The starting design was a helical minibinder of 94 residues, set against the strands and loops of a bacterial molybdopterin dinucleotide-binding domain-containing protein.

Target sequence: MTISDLRPGLMVSQYIATRSGDAERGPLIRVHPSEARKRLVEDGELVWVYTPRRHELAVLVVDDSVSPGTVVARDIAGVAPTEIIRVVKHDFDAGRSTKNLG

Starting binder sequence: SNSKYENLSPKDREIFDRLVEELRSKGLSRRFLLALGRRLAYSYRKGKKKAKSKEEALRLISDDIELIREQFKKNGASEERFEEFIKIFIKEVQ

Co-folded model of the target and the binder:
Amino acid sequence: MTISDLRPGLMVSQYIATRSGDAERGPLIRVHPSEARKRLVEDGELVWVYTPRRHELAVLVVDDSVSPGTVVARDIAGVAPTEIIRVVKHDFDAGRSTKNLG
Amino acid sequence: SNSKYENLSPKDREIFDRLVEELRSKGLSRRFLLALGRRLAYSYRKGKKKAKSKEEALRLISDDIELIREQFKKNGASEERFEEFIKIFIKEVQ
Repeated sequence: MTISDLRPGLMVSQYIATRSGDAERGPLIRVHPSEARKRLVEDGELVWVYTPRRHELAVLVVDDSVSPGTVVARDIAGVAPTEIIRVVKHDFDAGRSTKNLG
Repeated sequence: SNSKYENLSPKDREIFDRLVEELRSKGLSRRFLLALGRRLAYSYRKGKKKAKSKEEALRLISDDIELIREQFKKNGASEERFEEFIKIFIKEVQ
């Protein structure tokens, strides 16, 4: 158990709202490899993106061109440029239901 | 080697590619769909190791299935497309 659970968020440097005609759409964030590594998330994995009022599921993509401490977000409700968000590895915890094996 | 996508049978890969073609305009990209499917398959495999029955294994991943269903619904994808998607990654559901 560490204080890393309170680590600083990422500042949204750009927000991309796609349209129905765009070739690729859907909730995604781009972060520097170091930021993904700090959060134990690999390229292409799912993350929870927390804003002040809600959280949304998105795929994390590693991108060297994104400055450490920042994030480029696409199609994520509640995310706006200049805001600080938190990014947490999504864990489909199949083990949670073992308590019902009695 | 490569992603779990390349481990899909030729038939399942064809179905997945068709789903991607139909769903990307609705905001469900290939990358997002693959991430969802990969996590679902992983969760099911882990659940099967813990479960005493198929019914229990499916119950263990029901929250994951519902999460994916909500993503499809939120983006206007049909229940039929969602069911096709689940079957690609959870072949032993039936």

The binder's third helix laid F32, A35, L36 and R39 around target L46, while its fourth helix placed L67 against target W48, L57 and H90. At one edge, binder S25 and S29 hydrogen-bonded to R25 in a target loop. Salt bridges lined the rim, including binder R31 with target E24 and binder K74 with target E56.

All structures and binding effects here were computed rather than measured, so read them as predictions. Each design made one replacement in the parent sequence, meaning the best sequence up to that point.

## Design 1: A35V

Binder A35, in the third helix, rested on target L46. Taken alone, A35V was predicted to bind far less tightly than the parent sequence. The model could not place this variant on the target with confidence, which suggested that a space suited to alanine's methyl group had no room for branched valine.

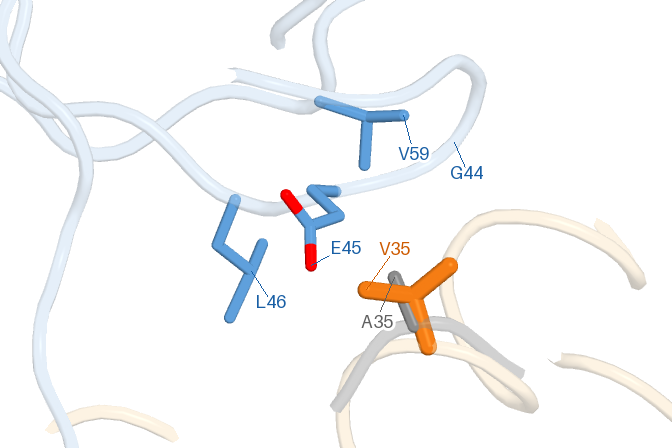
A35V near target G44, E45, L46 and V59, with the old side chain in gray, the new one in orange and target residues in blue. Here and below, any dashes link polar atoms that lie close in one sampled model; the discussion ignores those that don't recur across predictions.

## Design 2: S43E

Farther along that helix, binder S43 only grazed target F92. Incorporating S43E left predicted affinity about the same. The longer glutamate lay against the F92 ring, but the added contact brought no clear benefit and the replacement was not kept.

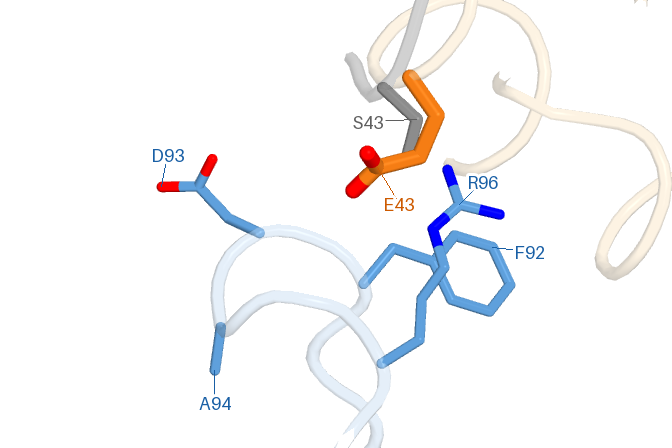
S43E with target F92, D93, A94 and R96.

## Design 3: L60Q

Binder L60, in the fourth helix, had no consistent contact with the target. By the model's reckoning, L60Q was about as good a binder as the parent sequence. Glutamine brushed target R96, and binder K46 gained a salt bridge to target D93. These peripheral contacts apparently counted for little, and leucine stayed.

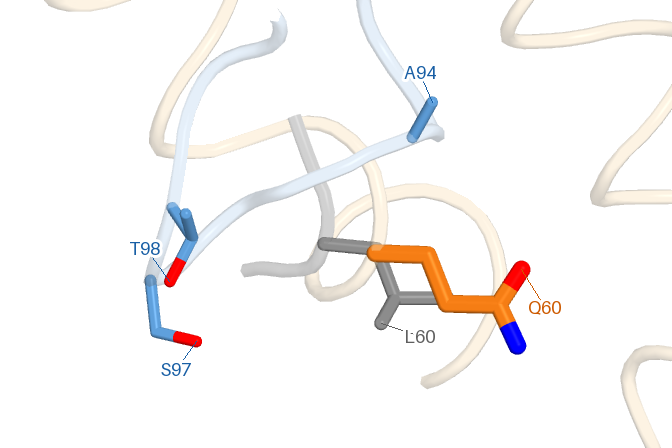
L60Q with target A94, S97 and T98.

## Design 4: A35K

A35K put a long, charged side chain where the binder's alanine met target L46. On its own, it was expected to bind far more weakly than the parent sequence. As with valine, no reliable bound arrangement emerged. Crowding was a likely cause, perhaps compounded by burying a charge beside leucine.

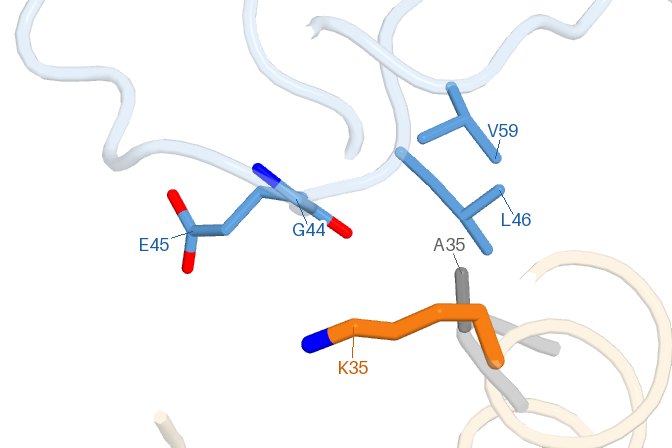
A35K with target G44, E45, L46 and V59.

## Design 5: L60V

L60V shortened the fourth-helix leucine that stood clear of the target. Incorporating it made little difference to computed affinity. Valine found no lasting contact either, which probably explained the tie, and the parent sequence was retained.

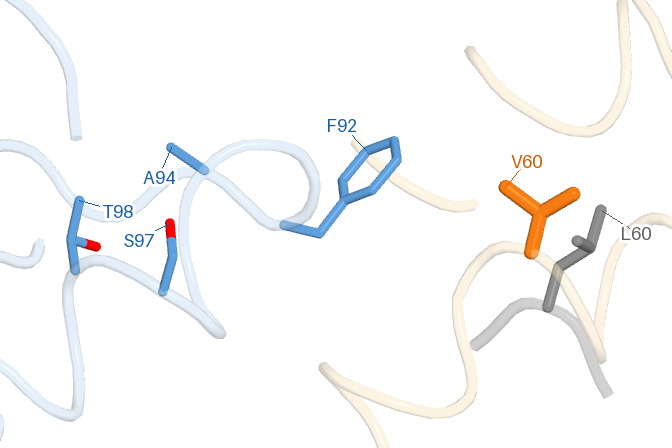
L60V with target F92, A94, S97 and T98.

## Design 6: L60Y

L60Y gave the same unengaged binder position a large aromatic ring. The model rated this variant about level with the parent sequence. Y60 leaned on target R96 and made a backbone hydrogen bond to it, while binder F32 lost touch with target A58. The changes may have offset each other, or each may have been minor, and tyrosine was not adopted.

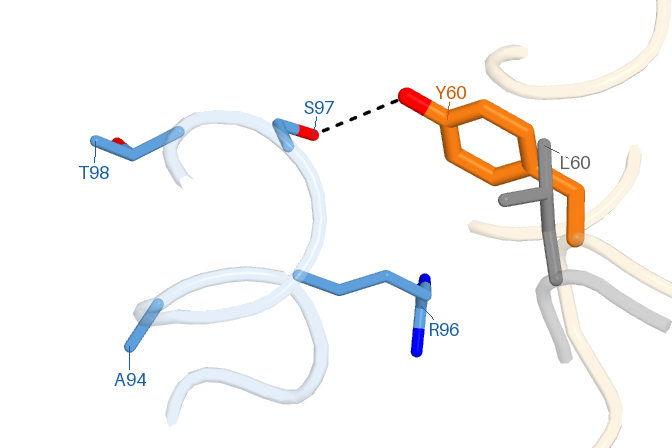
L60Y with target A94, R96, S97 and T98.

## Design 7: S29K

Binder S29, in the loop before the third helix, touched target E24 and hydrogen-bonded to the backbone of target R25 through both its backbone and its side chain. Taken alone, S29K was predicted to bind far less tightly than the parent sequence. No dependable complex was found. Lysine probably could not fit where serine let the two backbones approach closely.

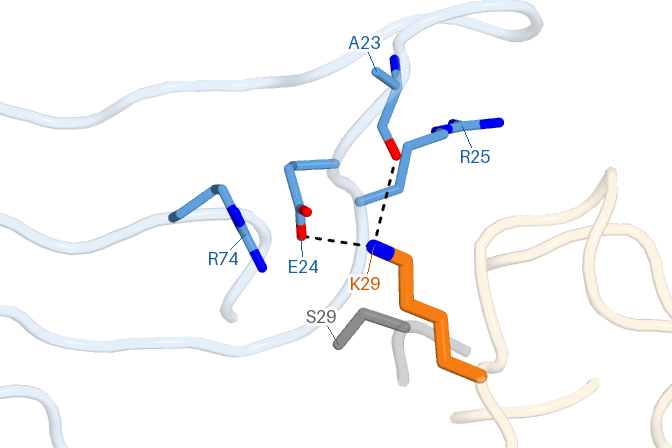
S29K with target A23, E24, R25 and R74.

## Design 8: L28F

The neighboring binder loop residue, L28, made no regular contact with the target. Incorporating L28F left modeled affinity essentially unchanged. The ring skimmed target R25, and binder Q71 slipped off target L57. Neither change seemed important, and the parent sequence stood.

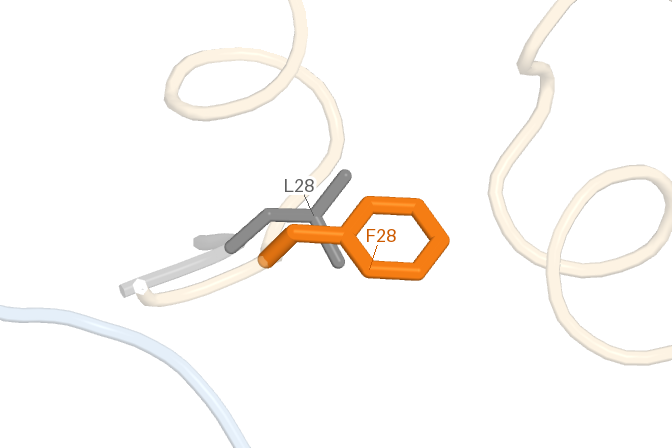
L28F, with no target residue close enough to be drawn.

## Design 9: E56R

E56R reversed the charge of binder E56, a fourth-helix residue with no steady partner on the target. By the model's reckoning, it bound about as well as the parent sequence. Arginine also found no partner, so the charge probably lay too far away to matter. Binder Q71 again lost target L57, and the replacement was set aside.

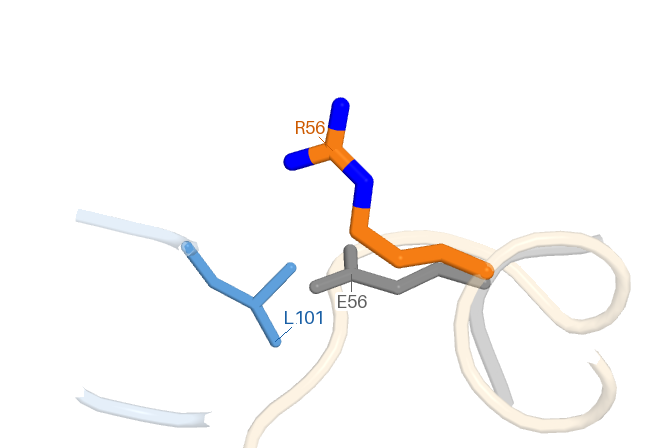
Binder E56R with target L101.

## Design 10: R39K

Binder R39, in the third helix, lay across target L46 and F92 and formed a salt bridge with target D91. By itself, R39K was expected to bind about as tightly as the parent sequence. Lysine touched target L46, H90 and F92 without the salt bridge, suggesting that the bridge was dispensable. It was not carried forward.

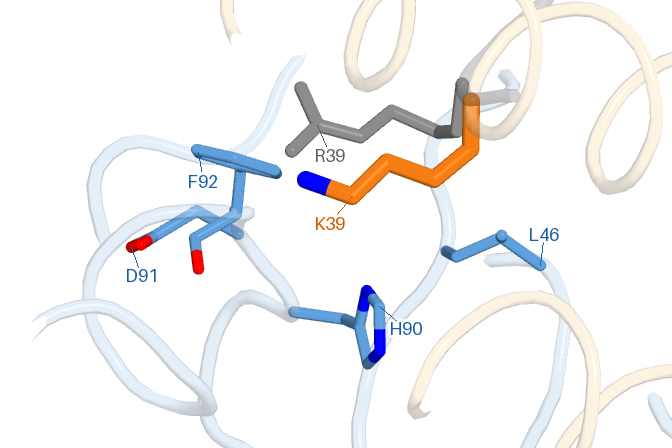
R39K with target L46, H90, D91 and F92.

## Design 11: L60M

L60M placed flexible methionine where the binder's leucine had made no stable contact. Incorporating it did not appreciably alter predicted affinity, so it was not kept. Methionine stayed off the target too, while binder R39 gained a hydrogen bond to target H90 and binder Q71 lost target L57. Position 60 appeared indifferent to every side chain tried.

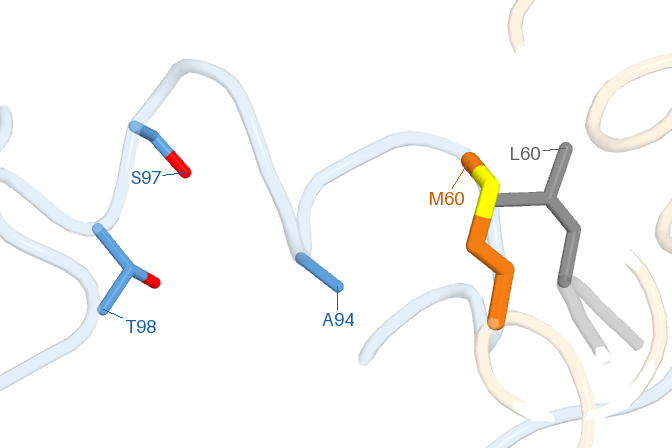
L60M with target A94, S97 and T98.

## Design 12: R39Y

R39Y replaced the binder arginine that spanned target L46 and F92 and paired with D91. By the model's reckoning, this was a stronger binder, and it became the parent sequence.

Tyrosine nestled against target L46, H90 and F92 and hydrogen-bonded to H90. New salt bridges also joined binder R38 to target E45 and binder K50 to target D93. Since lysine at position 39 had reached the same neighbors without a gain, the advantage plausibly came from a rigid ring that suited this partly aromatic patch and could also hydrogen-bond.

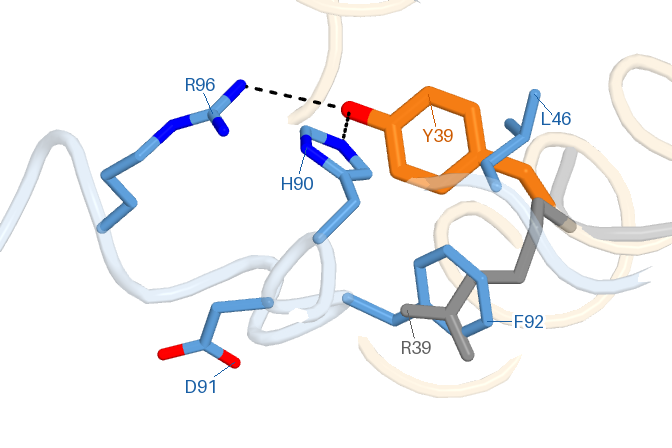
R39Y with target L46, H90, D91, F92 and R96.

## Design 13: A35V

A35V was tried in the new parent sequence, where binder A35 touched target V59 as well as L46. Taken alone, it was predicted to weaken binding greatly. Once more the model settled on no trustworthy placement, suggesting that Y39 had done nothing to relax the tight fit one helical turn away.

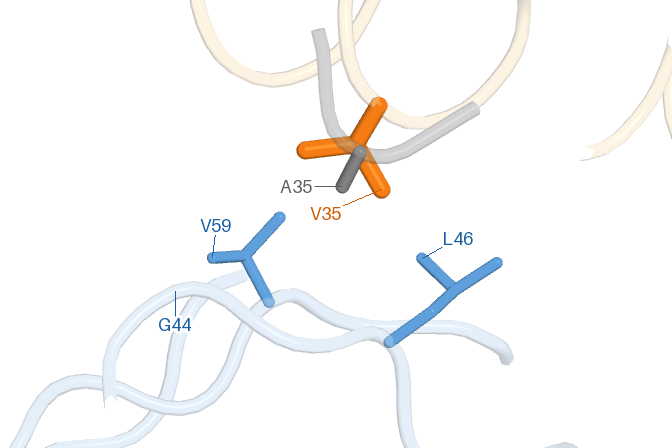
A35V with target G44, L46 and V59.

## Design 14: R31K

Binder R31, near the start of the third helix, paired with target E24 and touched target L28, V59 and V61, but also sat close to the positive charge of target R30. Incorporating R31K greatly boosted predicted affinity, and it joined R39Y in the parent sequence.

Lysine kept only the V59 contact, shedding both the salt bridge and the close approach of like charges. Binder R24 and S29 gained backbone-to-backbone hydrogen bonds with target R25, and binder F32 gained contact with target V59. The slimmer side chain may have eased repulsion and crowding, letting its neighbors settle.

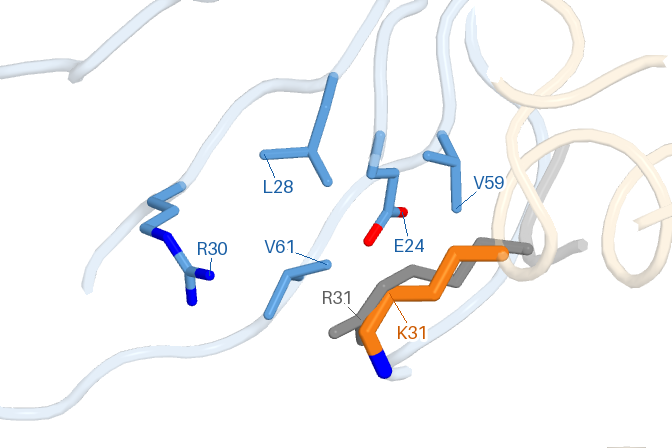
R31K with target E24, L28, R30, V59 and V61.

## Design 15: L67F

Binder L67, in the fourth helix, sat against target W48 and L57. The model judged L67F a much weaker binder than the parent sequence. Phenylalanine kept both contacts and reached target R96, but binder F32 lost target V59, and binder Y39 lost a hydrogen bond it had by then formed with the backbone of target F92. The larger ring may have wedged the third helix out of position.

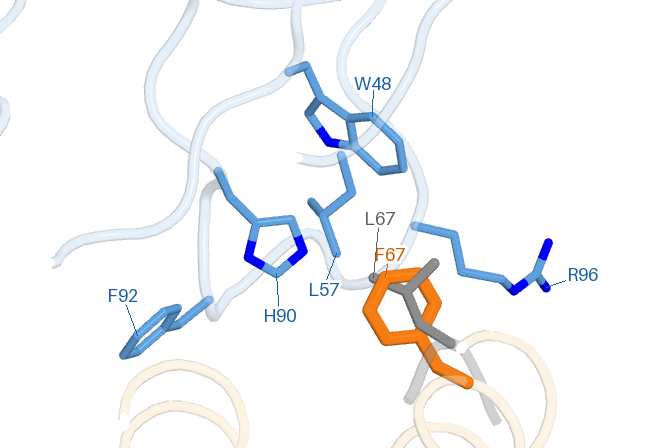
L67F with target W48, L57, H90, F92 and R96.

## Design 16: R38N

Binder R38, in the third helix, formed salt bridges with target E42 and E45 and rested on the latter. On its own, R38N was predicted to bind more tightly than the parent sequence, and it was carried forward.

Asparagine made no persistent target contact, although binder R24 now touched target E24 and binder R30 made a backbone hydrogen bond to it. The local contacts did not explain the gain. Possibly, releasing the salt bridges let the binder sit better against the target loop.

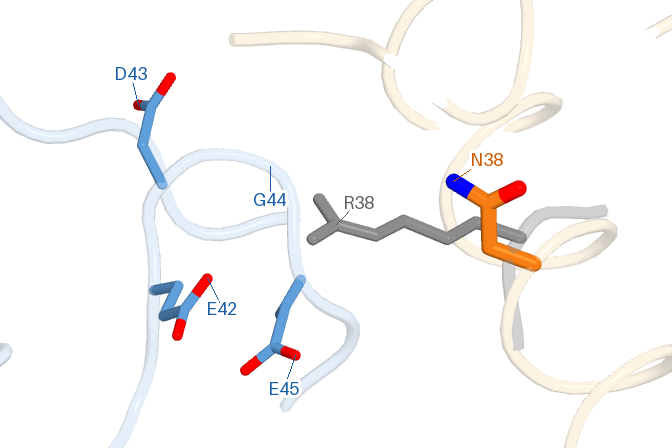
R38N with target E42, D43, G44 and E45.

## Design 17: G47S

Binder G47, late in the third helix, made glancing contact with target F92. Incorporating G47S left computed affinity about where it was, and glycine stayed. Serine did not engage the target, and hydrogen bonds from binder Y39 to the target F92 backbone and from binder D64 to target H90 disappeared. Those bonds were apparently not essential.

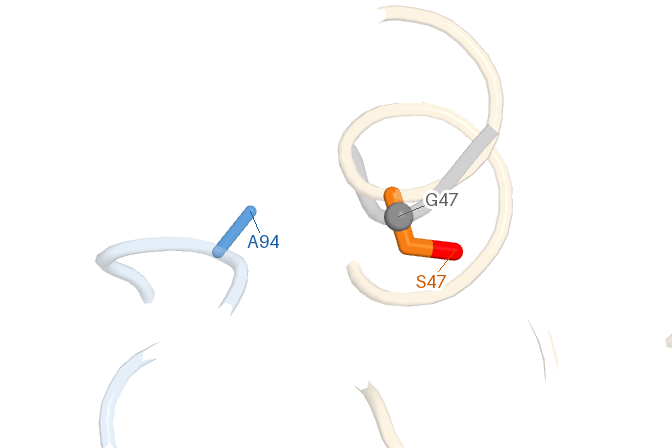
G47S with target A94.

## Design 18: S29N

Binder S29 still touched target E24 and paired its backbone with that of target R25. By the model's reckoning, S29N was a far weaker binder than the parent sequence.

Asparagine touched both residues and hydrogen-bonded to the R25 backbone, but the direct pairing of backbones was gone. Binder R24 and R30 also lost their links to this target loop. As with lysine, a side chain larger than serine seemed to disrupt the close fit.

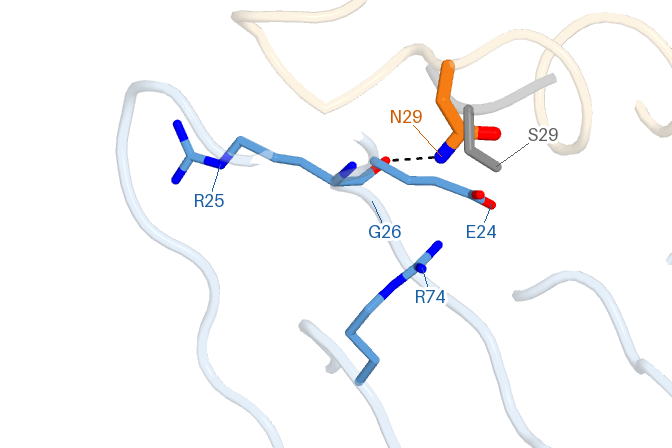
S29N with target E24, R25, G26 and R74.

## Design 19: F32V

Binder F32, in the third helix, covered target P27, L46, L57, A58 and V59. Taken alone, F32V was expected to bind far less tightly than the parent sequence. The variant could not be positioned with confidence, probably because valine was too short to fill the hydrophobic patch beneath the ring.

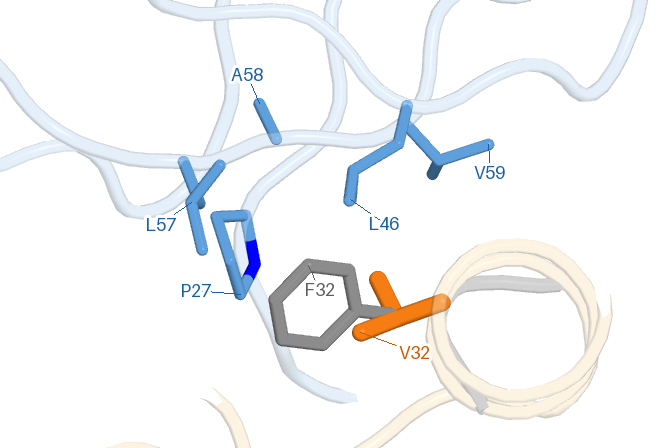
F32V laid onto the parent sequence's pose, with target P27, L46, L57, A58 and V59.

## The resulting binder

The best sequence was design 16, carrying R31K/R38N/R39Y. It was predicted to bind far better than the starting design, and its interface was modeled with confidence.

Final binder sequence: SNSKYENLSPKDREIFDRLVEELRSKGLSRKFLLALGNYLAYSYRKGKKKAKSKEEALRLISDDIELIREQFKKNGASEERFEEFIKIFIKEVQ

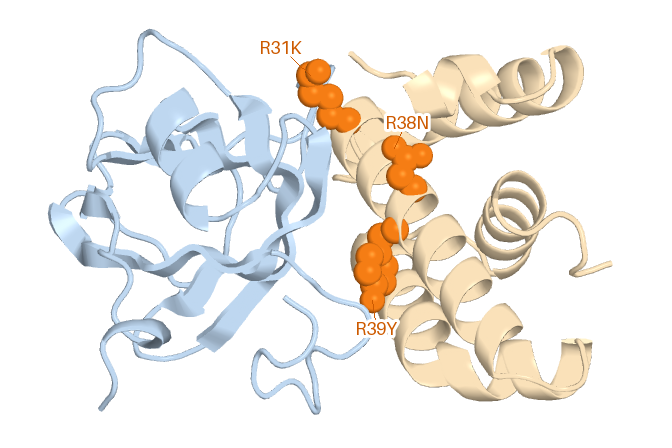
The whole final complex, with the target in pale blue, the binder in pale orange and the R31K/R38N/R39Y side chains as orange spheres.

## What this target wanted from a binder

The predictions favored a closely fitted hydrophobic center over target L46, W48, L57 and V59. On the binder, that meant a large aromatic ring at 32, a tiny alanine at 35 and leucine at 67, with L36 alongside. Shrinking F32 or enlarging A35 or L67 sharply reduced predicted binding. At binder position 39, tyrosine suited target L46, H90 and F92 better than arginine or lysine did.

At the loop holding target E24 and R25, the predictions favored backbone hydrogen bonds from binder R24, S29 and R30, with a small serine at 29. Nearby, lysine was preferred to arginine at binder position 31, close to target R30.

Adding contacts around the rim, as at binder positions 43 and 60, offered little, and salt bridges were a poor guide. Every retained replacement, including neutral asparagine at 38, removed an arginine that had formed one. The predictions favored protecting the hydrophobic fit and the backbone pairing, and avoiding bulk or charge that disturbed either.